The target is the zinc-dependent sulfurtransferase SufU from the Terrabacteria group.

Target sequence: MPTLTNQMMREIIVDHYTYPRNKREPNGSNYEKIHMHSDNCIDDIDVYVLKEDGIIKDACFTGIGCTISTASTDILCELVKGKKIKEADEILANYDAMIHEAPFDENVLDEAVVFMNTSKQAARIRCAMLGCTAIGELIKK

Starting minibinder sequence: LSPEARRELFRAFFERFLGIFEEPGVLEEARRLLGQEDKDGLLAYVRAKDPALEWFLRRRFDSMQARARAAQ

Modelled complex:
């Protein structure tokens, strides 16, 4: 991965906040659902995952979130879509490591690397982890 | 998108970022590739000079193109 500037990372975050690819109602009835919220910000989202034959066929979310929670949930939905459960677990584990300033493999994160410089403010970490936690719970079910 | 609309989208998008190329020779080559409407050639040239910028521009352009197609 090349070294990204803070401006490049911010523009990708804003793009996924303004034009989310995966902020939509689930298409069908076989989705697993989890409701997520954060007491420190406005986040109140529902995340959905459709699993078939050990593959994540679809991932989406609805509701209201801040810039960080919306963009990170959108990016993670996009990344795990089409992945085997084990591959998705690897993506989520590396994202979690990145947010908590532990060693991680940037090659599996693609656009999610834009959150690498999330401030040390606890509220921003919580917002950045909302979608990751939701998807992680849903793929375990 | 029609071929003409795709070419105009490409031109409009990358003209916005030409100012990042501060070296005169680099700027001239980027403008030449843009004028030829050679997206792959321009992105390859940018990658040789600044891989992070190429990674960023490719994703931003693909996002804008997808939105333009959805609006048709």
């Amino acid at each position: 991965m090349p070294t990204l500037t803070n401006q490049m990372m911010r523009e990708i975050i804003v793009d996924h906040y303004t034009y989310p690819r995966n902020k939509r109602e689930p298409n069908g009835s076989n989705y697993e659902k989890i409701h997520m919220h954060s007491d420190n910000c406005i986040d109140d989202i529902d995340v959905y995952v459709l699993k078939e034959d050990g593959i994540i066929k679809d991932a989406c979310f609805t509701g209201i979130g801040c810039t960080i929670s919306t963009a990170s949930t959108d990016i993670l939905c996009e990344l795990v879509k089409g992945k085997k459960i084990k591959e998705a677990d690897e993506i989520l584990a590396n994202y979690d490591a990145m947010i908590h300033e532990a060693p991680f493999d940037e090659n599996v994160l693609d656009e999610a690397v834009v959150f690498m410089n999330t401030s040390k403010q606890a509220a921003r970490i919580r917002c950045a982890m909302l979608g990751c936690t939701a998807i992680g719970e849903l793929i375990k079910k | 998108l029609s071929p003409e609309a795709r070419r105009e989208l490409f031109r409009a998008f990358f003209e916005r970022f030409l100012g990042i190329f501060e070296e005169p020779g680099v700027l001239e080559e980027a403008r030449r590739l843009l004028g030829q409407e050679d997206k792959d050639g321009l992105l390859a040239y940018v990658r040789a000079k600044d891989p992070a910028l190429e990674w960023f521009l490719r994703r931003r352009f693909d996002s804008m193109q997808a939105r333009a197609r959805a609006a048709q």

Every structure and outcome described here is a prediction, and none rests on a binding measurement.

The first step pairs R31->K with W55->R and is predicted to weaken binding severely. In the starting design, which remains the baseline, binder W55 on helix 4 lies against target M1, L4, I12, D110 and E111, while R31 on helix 2 has no steady contact. The variant cannot be placed reliably on the target. Arginine might seem suited to those acidic neighbors, but it probably cannot replace the broad indole ring against the nonpolar ones.

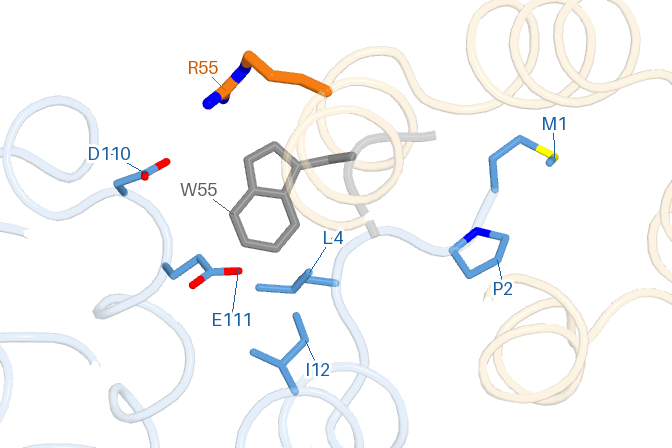
W55->R near target L4, I12, D110 and E111, with the old side chain in gray, the new one in orange and target residues in blue. Throughout, dashed lines are the polar contacts of just the one model drawn; the text goes by what most predictions agree on, which may be fewer bonds.

With F17->Y and W55->R, the binder is again predicted to bind far worse, and both mutations are dropped. Binder F17, on helix 1, has no stable contact to lose at this stage. The shared loss of tryptophan is the likely reason that neither variant finds a convincing pose.

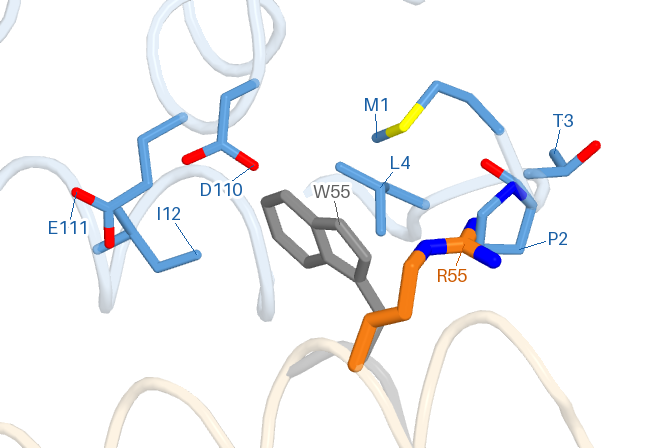
W55->R, overlaid on the baseline pose, beside target L4, I12, D110 and E111.

A52->L together with S63->D is predicted to destabilize the complex greatly, so the baseline stands. On helix 4, A52 fits against target P2, L4 and M8, and S63 hydrogen-bonds to target D15 and R21. Leucine may crowd the first site, and aspartate would put a negative charge beside D15. Without a dependable model of the variant, either could be responsible.

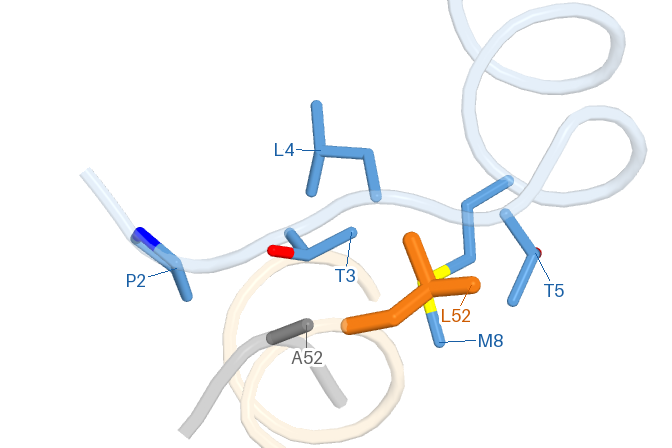
A52->L, overlaid on the baseline pose, near target P2, L4 and M8.

Combining P24->L and R59->K is predicted to strengthen binding, and this design becomes the baseline. Position 24 on helix 1 has no steady contact with either side chain. On helix 4, K59 keeps arginine's salt bridge to target D110 and its packing against E111. The differences lie elsewhere: binder R16 gains a salt bridge to target E11, and W55 gains a hydrogen bond to D110, while W55 leaves target M1 and S63 loses target R21. A small resettling of the interface may explain the gain, though neither mutation can be credited alone.

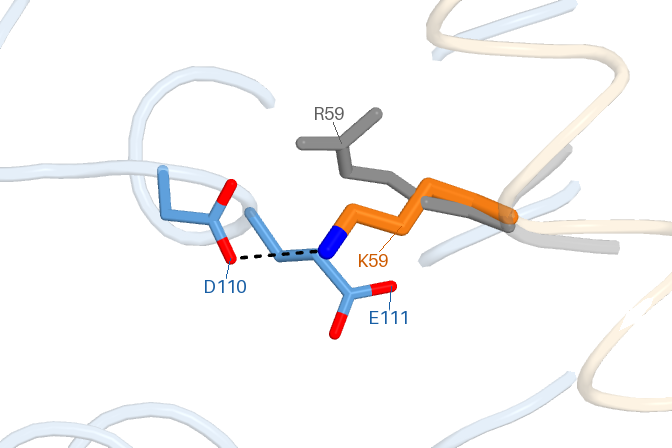
R59->K beside target D110 and E111.

The next step, A52->Y with F56->H, is predicted to weaken binding sharply and is discarded. Binder A52 now rests against target P2, and F56 on helix 4 covers target M8, E11 and I12. No trustworthy pose emerges. Histidine is probably too polar for the methionine and isoleucine, and tyrosine may need more room than position 52 offers.

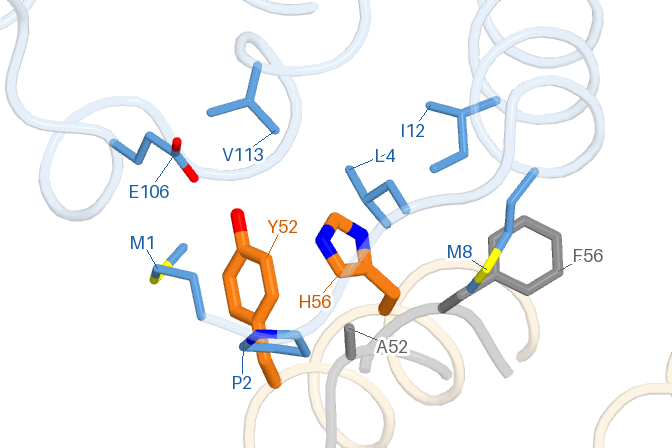
F56->H and A52->Y among target residues including P2, L4, M8 and I12.

Introducing W55->Y and S63->E leaves a binder predicted to bind much worse, and the baseline is kept. W55 packs against target L4, I12, D110 and E111 and donates a hydrogen bond to D110, a geometry that tyrosine's smaller ring may not reproduce. Glutamate replaces the serine that bonds to target D15 and could repel it. The variant's placement is too uncertain to test either idea.

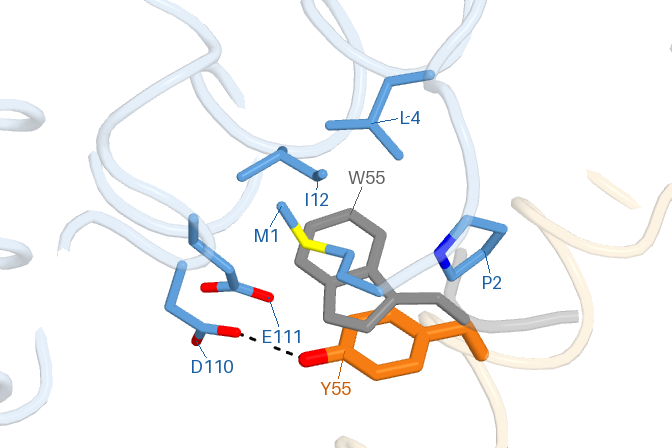
W55->Y near target L4, I12, D110 and E111.

For A52->Y with K59->E, the prediction is a strongly destabilized complex, and neither mutation is retained. Tyrosine again replaces the small residue next to target P2, while glutamate reverses the charge facing target D110 and E111. Crowding and repulsion are both plausible, but there is no reliable pose to inspect.

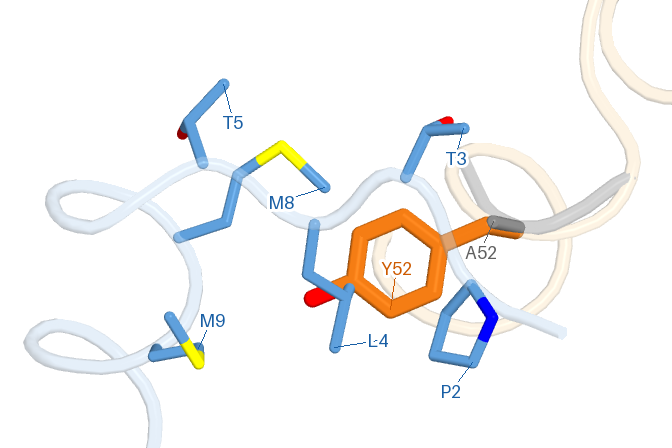
A52->Y, overlaid on the baseline pose, near target P2, L4 and M8.

R16->T and K59->L are together predicted to weaken binding, leaving the baseline in place. Threonine on helix 1 loses the salt bridge to target E11. Leucine still packs against target E111 but cannot pair with D110. Binder I20 picks up target M8, which apparently does not make up for removing positive charges from this acidic surface.

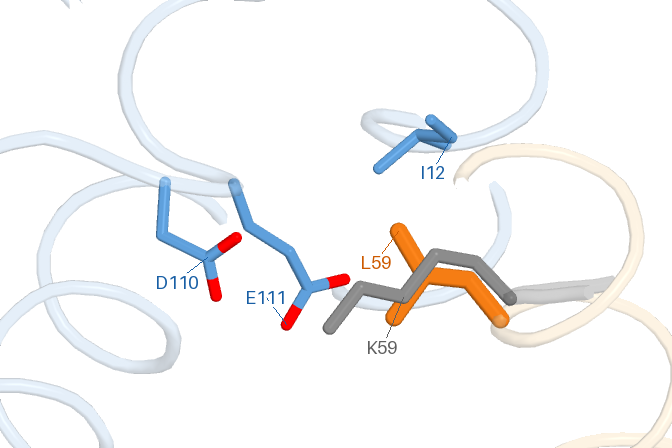
K59->L beside target I12, D110 and E111.

With F17->L and R67->Y, predicted binding is essentially unchanged, and the baseline stays. F17 only grazes target E11, and leucine makes no lasting contact. On helix 4, Y67 lies against target Y19 as arginine does, suggesting that this contact needs no charge. Elsewhere, binder L9, R16 and I20 gain packing against target Y19, E11 and Q7, respectively. W55 loses its hydrogen bond to target D110, and R60 its packing against target D15, so gains and losses may cancel.

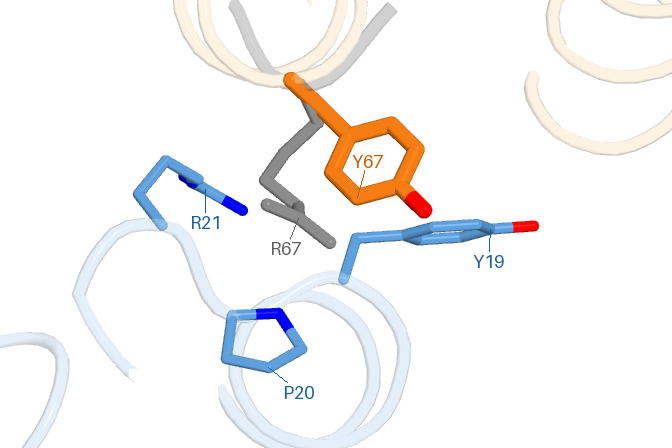
R67->Y near target Y19, P20 and R21, with the baseline binder overlaid on the new pose.

The pair I20->L and R60->Y is also predicted to bind about as well as the baseline and is not adopted. Neither residue at position 20 holds a steady contact in this comparison. R60 on helix 4 packs against target E11 and D15 and forms a salt bridge to D15, whereas tyrosine merely brushes E11. W55 also loses target I12 and D110. However, binder R67 takes up a salt bridge to D15 and P51 meets target P2, which may compensate.

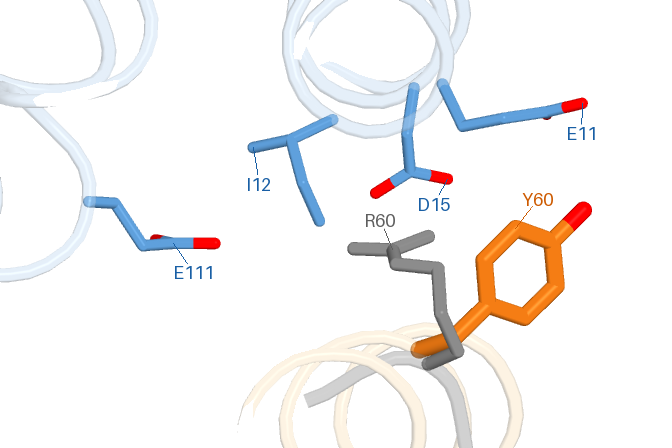
R60->Y near target E11, I12, D15 and E111.

Making R16->L and F17->I is predicted to destabilize the complex, so both are set aside. Neither new side chain holds on to the target, and the salt bridge from position 16 to target E11 disappears. W55 loses target D110 and R60 packs less against D15, although P51, W55 and S63 regain target P2, M1 and R21, respectively. Both variants lacking R16 are predicted to bind worse, which suggests that its charge matters, though each carries a second mutation.

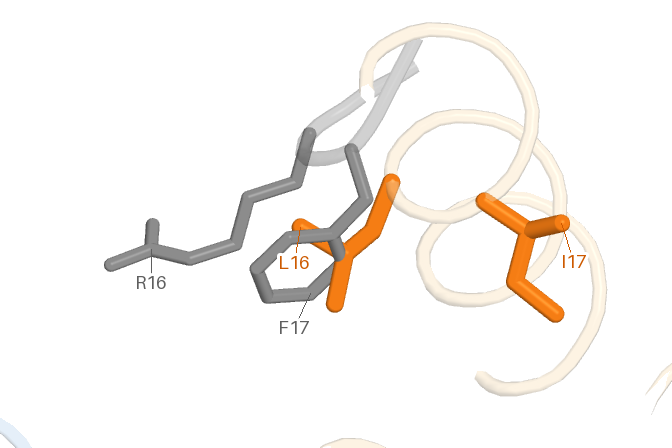
R16->L and F17->I, with the baseline binder overlaid on the new pose and no target residue near enough to draw.

F17->Y with G19->S is predicted to bind better and gives the new baseline. Where phenylalanine only skims target E11, tyrosine packs against it and adds a hydrogen bond, as suits a hydroxyl near a carboxylate. Binder position 19 has no steady contact before or after, though serine might stiffen helix 1. Tyrosine offers the more visible explanation, and its earlier pairing with W55->R probably masked any benefit.

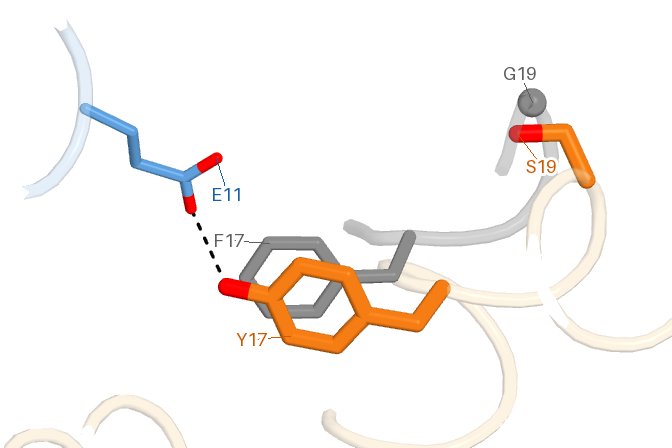
F17->Y and G19->S, with target E11.

L18->E and L53->I are jointly predicted to stabilize the complex, and both enter the baseline. Position 18 on helix 1 makes no steady contact with either residue, and I53 on helix 4 packs against target M8 just as leucine does. The branched side chain may fit the methionine more closely, but the contacts do not explain the gain.

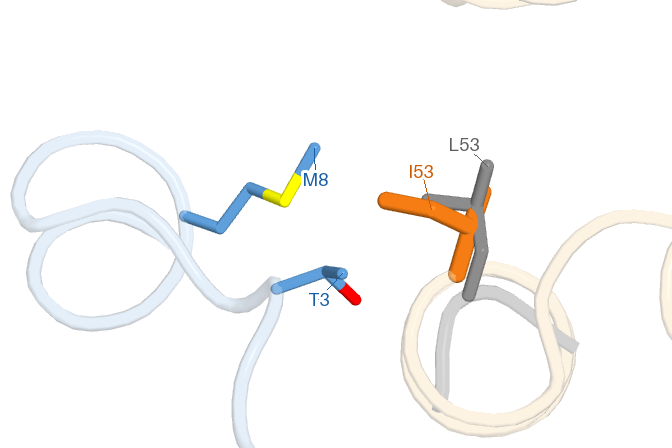
L53->I near target T3 and M8.

With Y17->R and A52->M, the design is predicted to bind worse, and the baseline holds. Arginine forms a salt bridge to target E11 in place of tyrosine's hydrogen bond and packing. Methionine packs against target L4, which alanine hardly reaches. Both look reasonable on paper, but the ring may suit E11 better than another flexible cation, or methionine may carry a cost of its own.

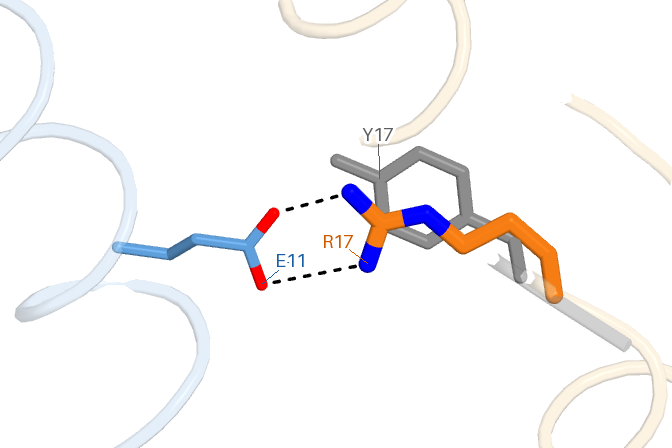
Y17->R beside target E11.

D50->L combined with R67->W is predicted to weaken binding drastically and is rejected. Binder D50, in a loop, lightly touches target T3, and R67 lies against target Y19. The variant has no credible pose. Since tyrosine is tolerated at 67, an aromatic ring alone is an unlikely cause; tryptophan may be too large, or D50 may help shape the loop before helix 4.

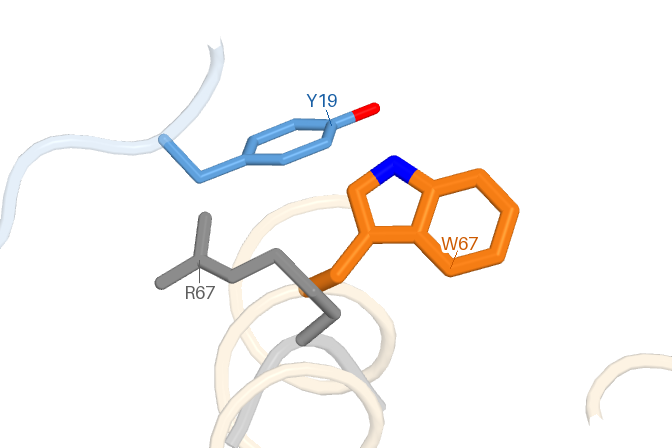
R67->W beside target Y19.

D50->N with F56->K is predicted to destabilize the complex heavily, and the baseline is unchanged. Asparagine is a mild substitution near target T3, whereas lysine removes the ring packed against target L4, M8, E11 and I12. Charge on that largely nonpolar patch is the likelier cause of the unresolved pose, though D50 cannot be excluded.

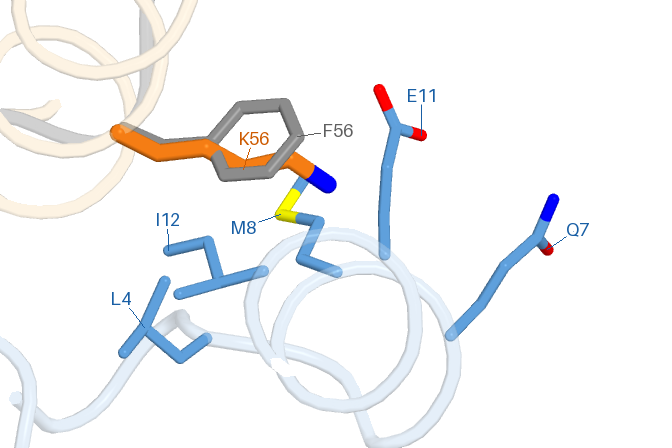
F56->K, overlaid on the baseline pose, near target L4, M8, E11 and I12.

The best design carries F17->Y, L18->E, G19->S, P24->L, L53->I and R59->K. It is predicted to bind far better than the starting design, with a confidently modelled interface.

Final sequence: LSPEARRELFRAFFERYESIFEELGVLEEARRLLGQEDKDGLLAYVRAKDPAIEWFLRKRFDSMQARARAAQ

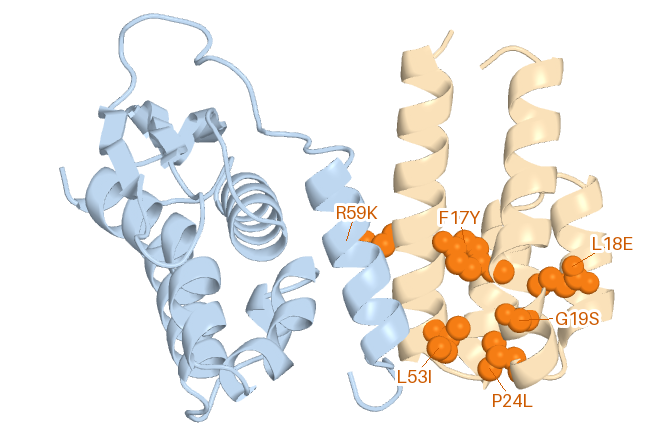
The whole final complex, with the target in pale blue, the binder in pale orange and side chains that differ from the start as orange spheres.

For SufU, the predictions favor a hydrophobic center on the binder: W55 and F56 over target L4, M8 and I12, with aliphatic I20 and I53 against M8. Around it, they favor cations and hydrogen-bond donors facing the target's acids. Binder R16 and Y17 meet E11, K59 and the W55 indole meet D110, R60 pairs with E11 and D15, and S63 bonds to D15. Positions 60 and 67 appear more forgiving, since each accepts tyrosine in a variant with little predicted change, and 67 mainly supplies packing against target Y19.

The predictions argue against replacing W55 or F56, putting acids at 59 or 63, removing the charge at 16, enlarging A52 or altering D50. Because mutations come in pairs throughout, each of these preferences remains an inference.